# Side-chain changes in a minibinder against an SMI1/KNR4 family protein

The surface covered by this binder was made mostly of loops, with exposed hydrophobic side chains, glycines and cysteines lying beside a small acidic patch. It belonged to an SMI1/KNR4 family protein from Actinomycetes, and the 83-residue minibinder lay across it using its third and fourth helices. All the complexes described here were modeled, so both structures and binding outcomes are predictions rather than measurements.

Target sequence: MERIEFRTIERELGVGGLLPTLVPYLNGVALPDLVRRVELPSARREGNPDLAGGYAGLLKDEVCWPSRHYLGDPVLSHFGTGDTVLLGCVCGEWGCWPFTAIVRVTADRVAWSGYRTGYREWDYRELRDIAFDRSQYEQALRATVD

Starting binder: MFEEIFENLDELAKKVGATEEEIKEMTDLLQKILEVEPEERYKYYRKLLRKLGEVVVKNGKDPIKDVMEMHQIVKEAAKKLNQ

Folding the sequences together gives this model.
Amino acid sequence: MERIEFRTIERELGVGGLLPTLVPYLNGVALPDLVRRVELPSARREGNPDLAGGYAGLLKDEVCWPSRHYLGDPVLSHFGTGDTVLLGCVCGEWGCWPFTAIVRVTADRVAWSGYRTGYREWDYRELRDIAFDRSQYEQALRATVD
Amino acid sequence: MFEEIFENLDELAKKVGATEEEIKEMTDLLQKILEVEPEERYKYYRKLLRKLGEVVVKNGKDPIKDVMEMHQIVKEAAKKLNQ
């Protein structure tokens, strides 16, 4: 099982100056970096490798605890199926370039699967379904309180 | 000093098939971005990008290129404000 943290990363988002974002880290690796590795072959095939992993975290005040955004009750969702937005566009509006997953919560686990980006049909099989210990996952979320 | 930026917005909006009312809405949002304090700019920027995306999708077009073009327009505006 993976270990998760939600780190606050200040990022310049368009015209707003530095804004706090939440970025998931899996076993110490930033989610955008993991996603970049998986997206890079597809981005290269369309002649734009810089699209790969070109995401920002979500605005902290929209998704930090006590929000259940990352716990299967998303406040930011995409596609007609209500997929949870995990990362958004570097421009500051997540809907411009979202990365999403299906988040399923059971008594002892949280699982991410069904990865999509909003405007491409790229192959995410290499990222694989990811499972977390629910207690550890919730502890990480509760640490995002401001 | 922002005349070129407003011209670029107008050109993009027309390219994606925005109505005169939609163009006015986008122009008003860009004007708000230029008028408000730095900590308030991102909310108007997000509204502007959301409005563009809605127009682009409504007109049956691929939004990613046009949204990124809008990002560059607004990035240039922010650069000029910081000079």

In the starting model, binder helix 3 placed R41 and Y45 against the target loop around V15, Y42 against target L19 and L59, and L49 against target C91 and E93. Binder R46 formed salt bridges with target E62 and E93, and binder R50 also paired with E93. On helix 4, P63, I64 and V67 met target Y119, W97 and C96, respectively, while V74 and A78 covered target V15.

A script chose the changes and made each variant from the working design, meaning the best one up to that point.

## Position 42 and the target's leucine patch

Y42T was predicted to be harmless, but brought no clear gain. The tyrosine on helix 3 had rested on target L19 and L59, whereas the shorter threonine only grazed target V15 and G16. That the ring could go at so little cost suggested that tyrosine had offered little net benefit. The starting sequence remained the working design.

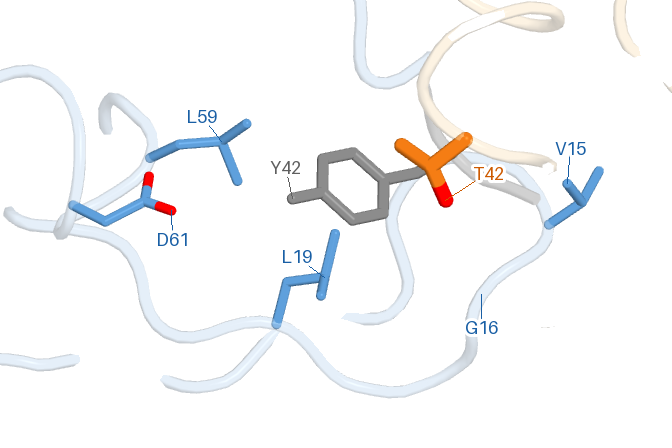
Binder Y42T near target V15, G16, L19 and L59, with the old side chain in gray, the new one in orange and target residues in blue. In every panel, a dashed line is a polar contact in that particular model; the text follows the consensus of the predictions, so the two can differ.

Y42F gave a far better predicted binder. Phenylalanine kept the contacts with target L19 and L59 and added L13, G16 and G92, while binder P63 picked up target C96. It differs from tyrosine only in lacking the hydroxyl, a group that is costly to bury without a hydrogen-bond partner. That cost may have offset the packing of the tyrosine ring, which would also explain why threonine had done about as well. The F42 variant became the working design.

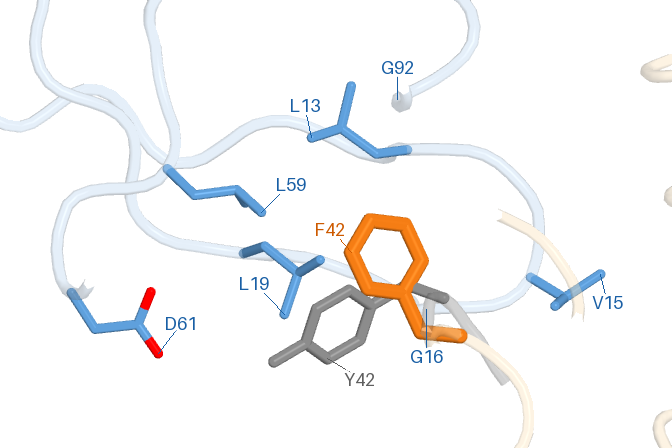
Binder Y42F among target L13, G16, L19, L59 and G92.

F42E/M68A/V74L was computed to be strongly unfavorable. Binder F42 had occupied the leucine patch, and on helix 4, M68 had lain against target V90 and C91 and V74 against target V15. The variant could not be placed reliably on the target, so its new contacts were unknown. A carboxylate among leucines was a plausible liability, as was the loss of the methionine's bulk, but no change was isolated and none was kept.

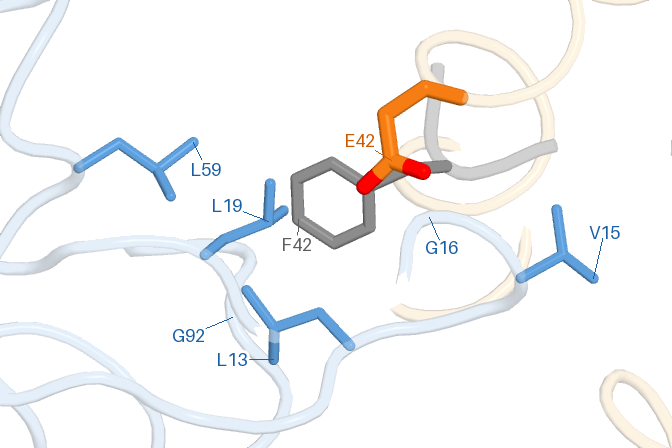
The binder's F42E change, with target L13, L19, L59 and G92.

## The acidic patch and its hydrophobic neighbors

R41H/R46I/I64L made a much poorer predicted binder. In the working design, R41 only brushed target V15, R46 paired with target E62 and E93, and I64 sat against target L51 and W97. No dependable bound arrangement emerged for the variant. Removing the charge at 46 looked like the most drastic step chemically, although the other changes could have contributed.

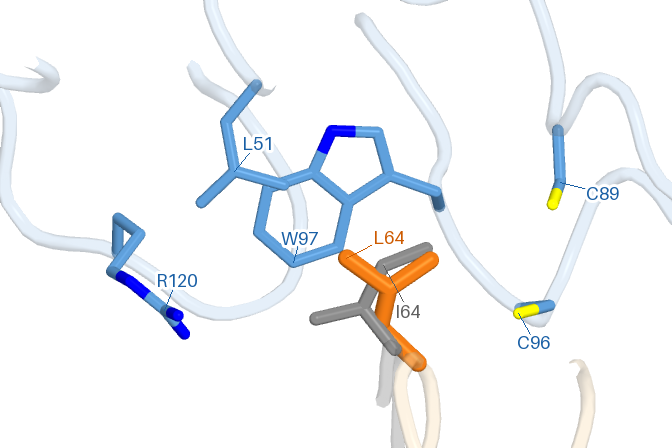
Binder I64L beside target L51, C96 and W97.

K15E/R46L/R50K was predicted to be very harmful. Binder K15, on helix 1, had made no lasting contact with the target, while R46 and R50 had supplied the salt bridges to the acidic patch. Leucine cannot pair with a glutamate, which offered one explanation. With the binder's position now uncertain, however, the model could not show what any of the new side chains did, and the variant was dropped.

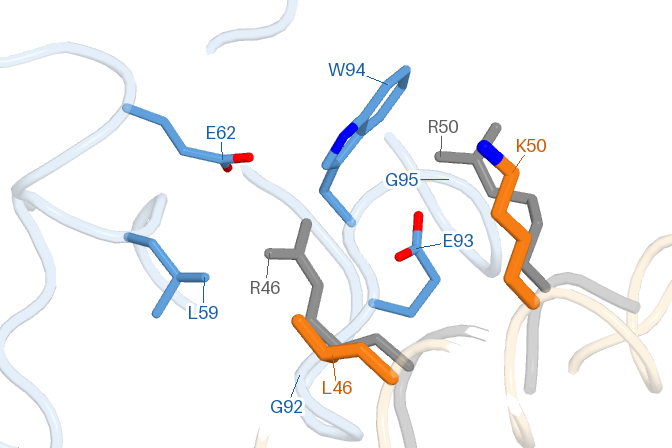
Binder R46L and R50K, shown with target E62, G92, E93 and W94.

R50N, on its own, was computed to be highly unfavorable. The arginine, one helical turn from R46, had lain along target E93 and formed a salt bridge with it. Asparagine is polar but short and neutral, and the variant yielded no trustworthy complex. The likely lesson was that this position needed reach and positive charge near E93. The working design kept R50.

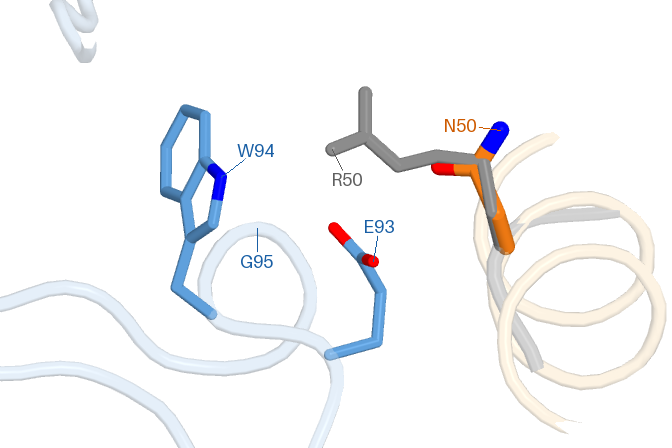
Binder R50N near target E93, W94 and G95, with the variant superimposed on the earlier design's pose.

With R41L/R46K/I64N, the design became a far poorer predicted binder. The changes replaced a glancing contact with target V15, the arginine between target E62 and E93, and the isoleucine against target L51 and W97. The new complex was too uncertain to interpret. Lysine preserved the charge at 46, but asparagine put a polar amide at a hydrophobic contact, so this rejected variant could not show whether charge alone was enough.

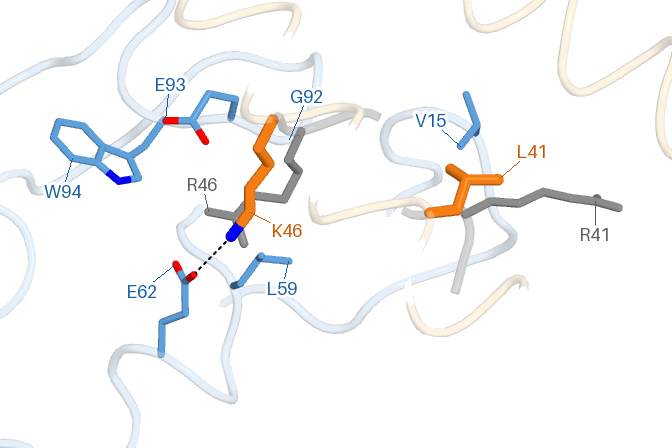
Binder R46K and R41L, with target V15, L59, E62 and E93.

R46K alone was also predicted to be severely harmful. Where arginine had linked target E62 and E93, lysine left the binder without a well-defined placement. Arginine's guanidinium group reaches farther and donates hydrogen bonds in several directions across a broad, flat face. The compact amine of lysine probably could not span the glutamates in the same way, implying that geometry mattered along with charge. R46 stayed.

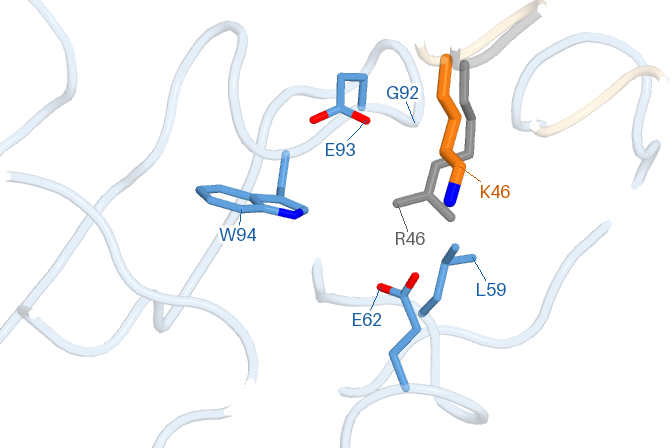
Binder R46K beside target E62, G92 and E93.

The combination R46M/L49E/R50G was computed to be very unfavorable. It removed the arginines that had faced the acidic patch and the leucine that had covered target C91, and no reliable binding geometry was found. Glutamate at 49 may have been repelled by target E93, and glycine may have loosened helix 3. These effects could not be separated, and the working design was unchanged.

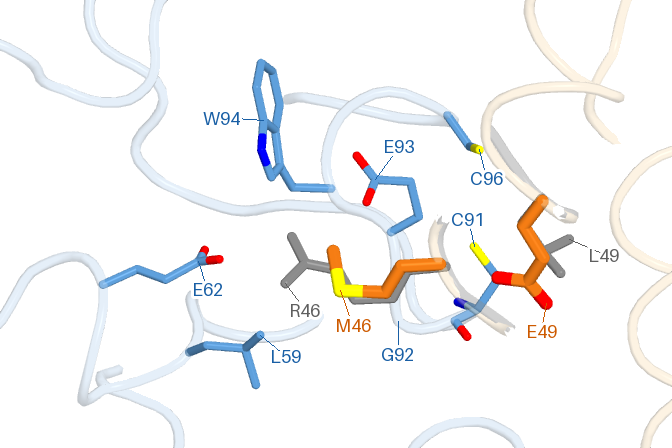
Binder L49E and R46M near target E62, C91 and E93, with the variant overlaid on the earlier design's pose.

R46I by itself produced a much poorer predicted binder. Here the model did give readable contacts: isoleucine lay against target G92 and E93, but the salt bridges were gone. Binder L49 gained a contact with target E93, while F42 lost target G92 and Y45 lost target C91. Nonpolar contact apparently could not replace the charge pairing, and the neighboring aromatic residues seemed less well seated. The change was not kept.

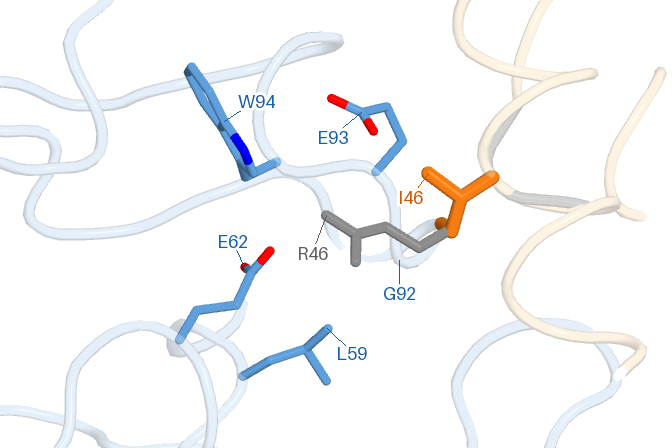
Binder R46I with target L59, E62, G92 and E93.

## Along helix 3, from target E93 to Y119

R50K/G53H/A78V was predicted to be helpful. Lysine at 50 gave up the salt bridge and made only light contact with target E93, though it kept a positive charge nearby, as asparagine had not. Binder G53 had made no consistent contact, whereas histidine reached target C96 and Y119. On helix 4, valine at 78 met target V15 as alanine had, with a larger nonpolar side chain, and P63 lost its contact with target C96.

The new histidine packing was an attractive explanation, but the gain belonged to the set, and lysine may simply have been tolerated. All three changes joined F42 in the working design.

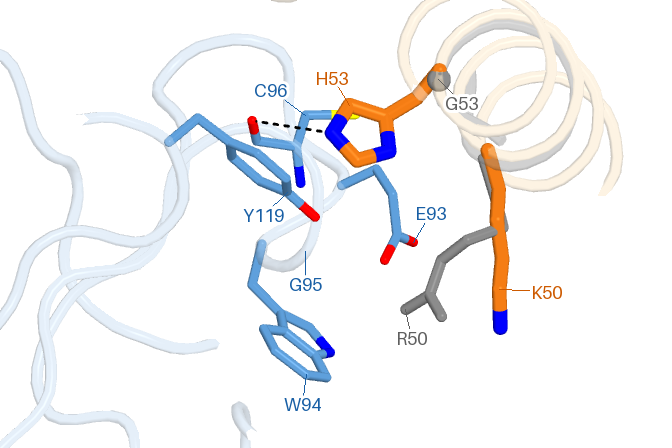
Binder R50K and G53H alongside target E93, C96 and Y119.

R46S/V57I/V67R was computed to be strongly unfavorable. Serine at 46 hydrogen-bonded to target E93 but could not reproduce the salt bridges. Isoleucine at 57 touched target Y119 just as valine had, and arginine at 67 on helix 4 kept target C91 but lost C96. Elsewhere, binder L49 gained target E93 and F42 lost target G16. The earlier single changes made the loss of R46 the leading suspect, though a charge at 67 may have added to the cost. The variant was discarded.

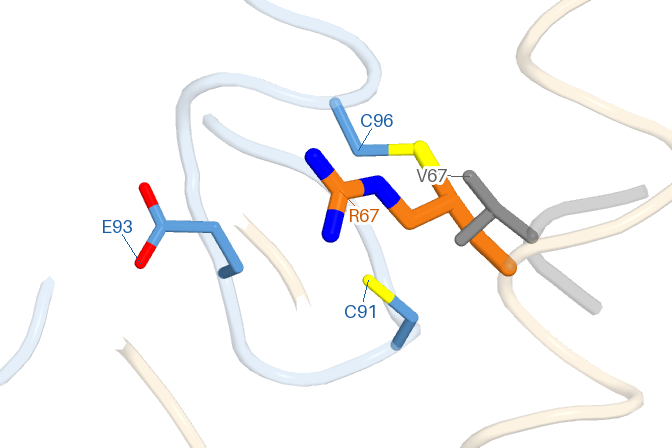
Binder V67R near target C91, E93 and C96.

R46H/K50Q/M68I resulted in a far poorer predicted binder. The old side chains had provided the salt bridges at 46, a light touch on target E93, and packing against target V90 and C91. What replaced these was unclear because the model did not settle on a convincing complex. Histidine is mostly neutral and glutamine is uncharged, so the acidic patch had probably lost its partners. Nothing was carried forward.

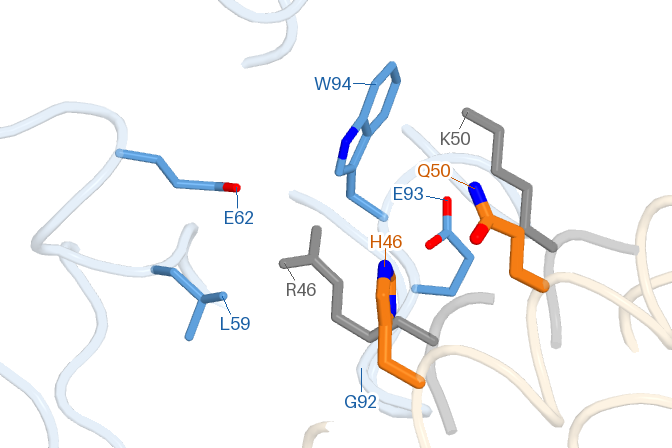
Binder R46H and K50Q, with target E62, E93 and W94.

As a single change, R46L was predicted to be very harmful. Like isoleucine before it, leucine traded the salt bridges for contact with target G92 and E93, and binder F42 again lost G92. Binder H53 gained target G95, evidently too little to compensate. Similar results from differently branched side chains pointed to the missing guanidinium group as the cause, and the working design retained arginine.

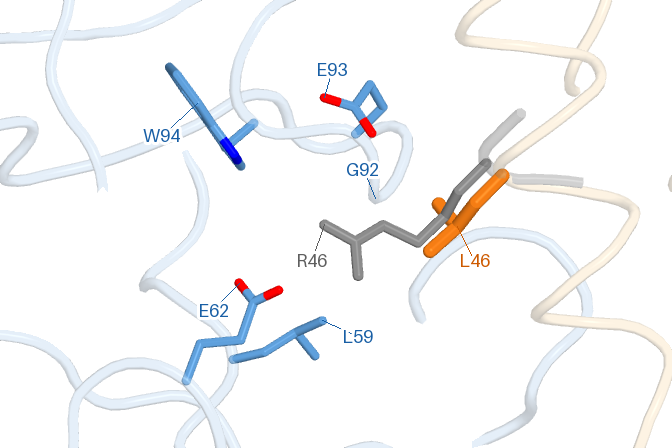
Binder R46L beside target E62, G92 and E93.

## Helix 4 and the loops it crosses

R41V/P63M/I64W was computed to be highly unfavorable. The changed positions kept their partners: 41 still skimmed target V15, 63 met target Y119, and 64 lay against target L51 and W97. Binder M68, however, lost target V90 and C91. The bulky tryptophan may have lifted helix 4, or replacing proline may have altered the start of that helix, but the contacts did not establish a cause. The working design stayed as it was.

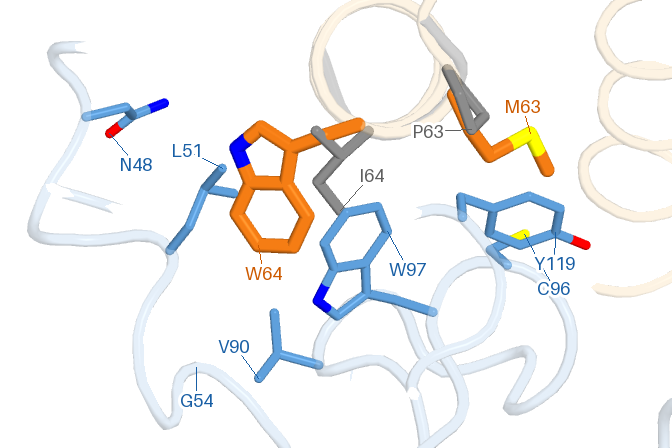
Binder I64W and P63M among target L51, V90, W97 and Y119.

H71R gave a better predicted binder. Histidine, midway along helix 4, had rested on target G14. Arginine instead hydrogen-bonded to the backbone of target L13 and lay against target C91. Binder Y45 also gained a hydrogen bond to the L13 backbone, and R46 added packing with target E93, while F42 lost target G16. Loops often expose backbone carbonyls, and a long, flexible hydrogen-bond donor plausibly suited this one better than histidine. The change was kept.

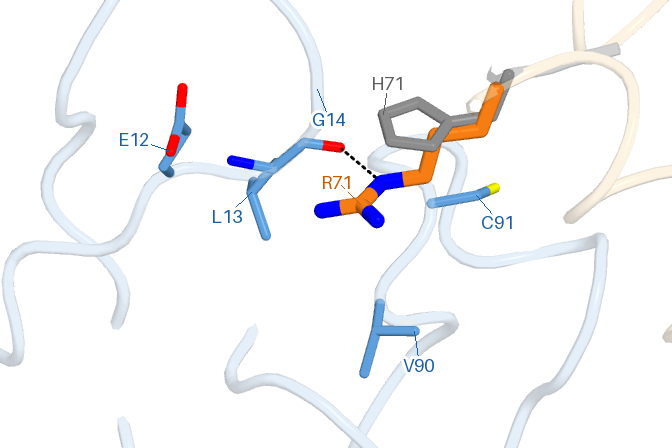
Binder H71R with target L13, G14, V90 and C91.

## The interface as a whole

The best design overall carried Y42F/R50K/G53H/H71R/A78V. It was a far better predicted binder than the start, with a confidently modeled interface. In that model, binder H53 also hydrogen-bonded to target Y119, and binder D62 formed a salt bridge with target R120.

Final binder: MFEEIFENLDELAKKVGATEEEIKEMTDLLQKILEVEPEERFKYYRKLLKKLHEVVVKNGKDPIKDVMEMRQIVKEAVKKLNQ

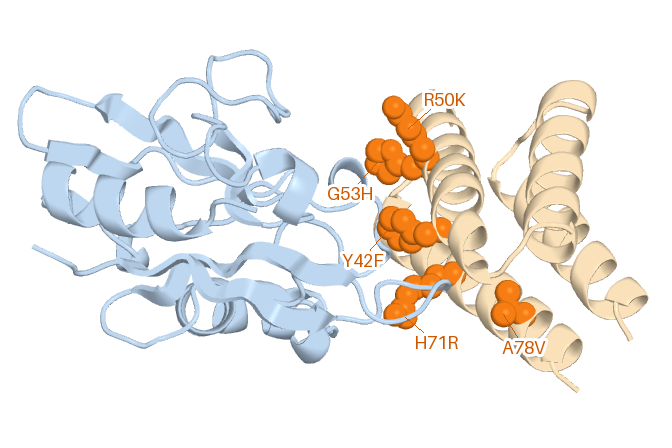
The whole final complex, with the target in pale blue, the binder in pale orange and side chains that differ from the start as orange spheres.

The predictions most clearly favored arginine at binder position 46, between target E62 and E93. Every variant that replaced it fared much worse, even with lysine as the only change. They also favored phenylalanine at 42 on the leucine patch, a long positive side chain at 50, and arginine at 71 to reach the target's L13 backbone. Histidine at 53 and valine at 78 were supported only as part of a combination.

Around those positions, the favored models kept Y45 for packing and backbone hydrogen bonds, with nonpolar side chains at 49, 57, 63, 64, 67, 68 and 74. The main things to avoid were replacing R46 and putting a short, neutral residue at 50. More tentatively, since the evidence came from combined changes, the predictions argued against charges at the hydrophobic contacts and extra bulk at the start of helix 4.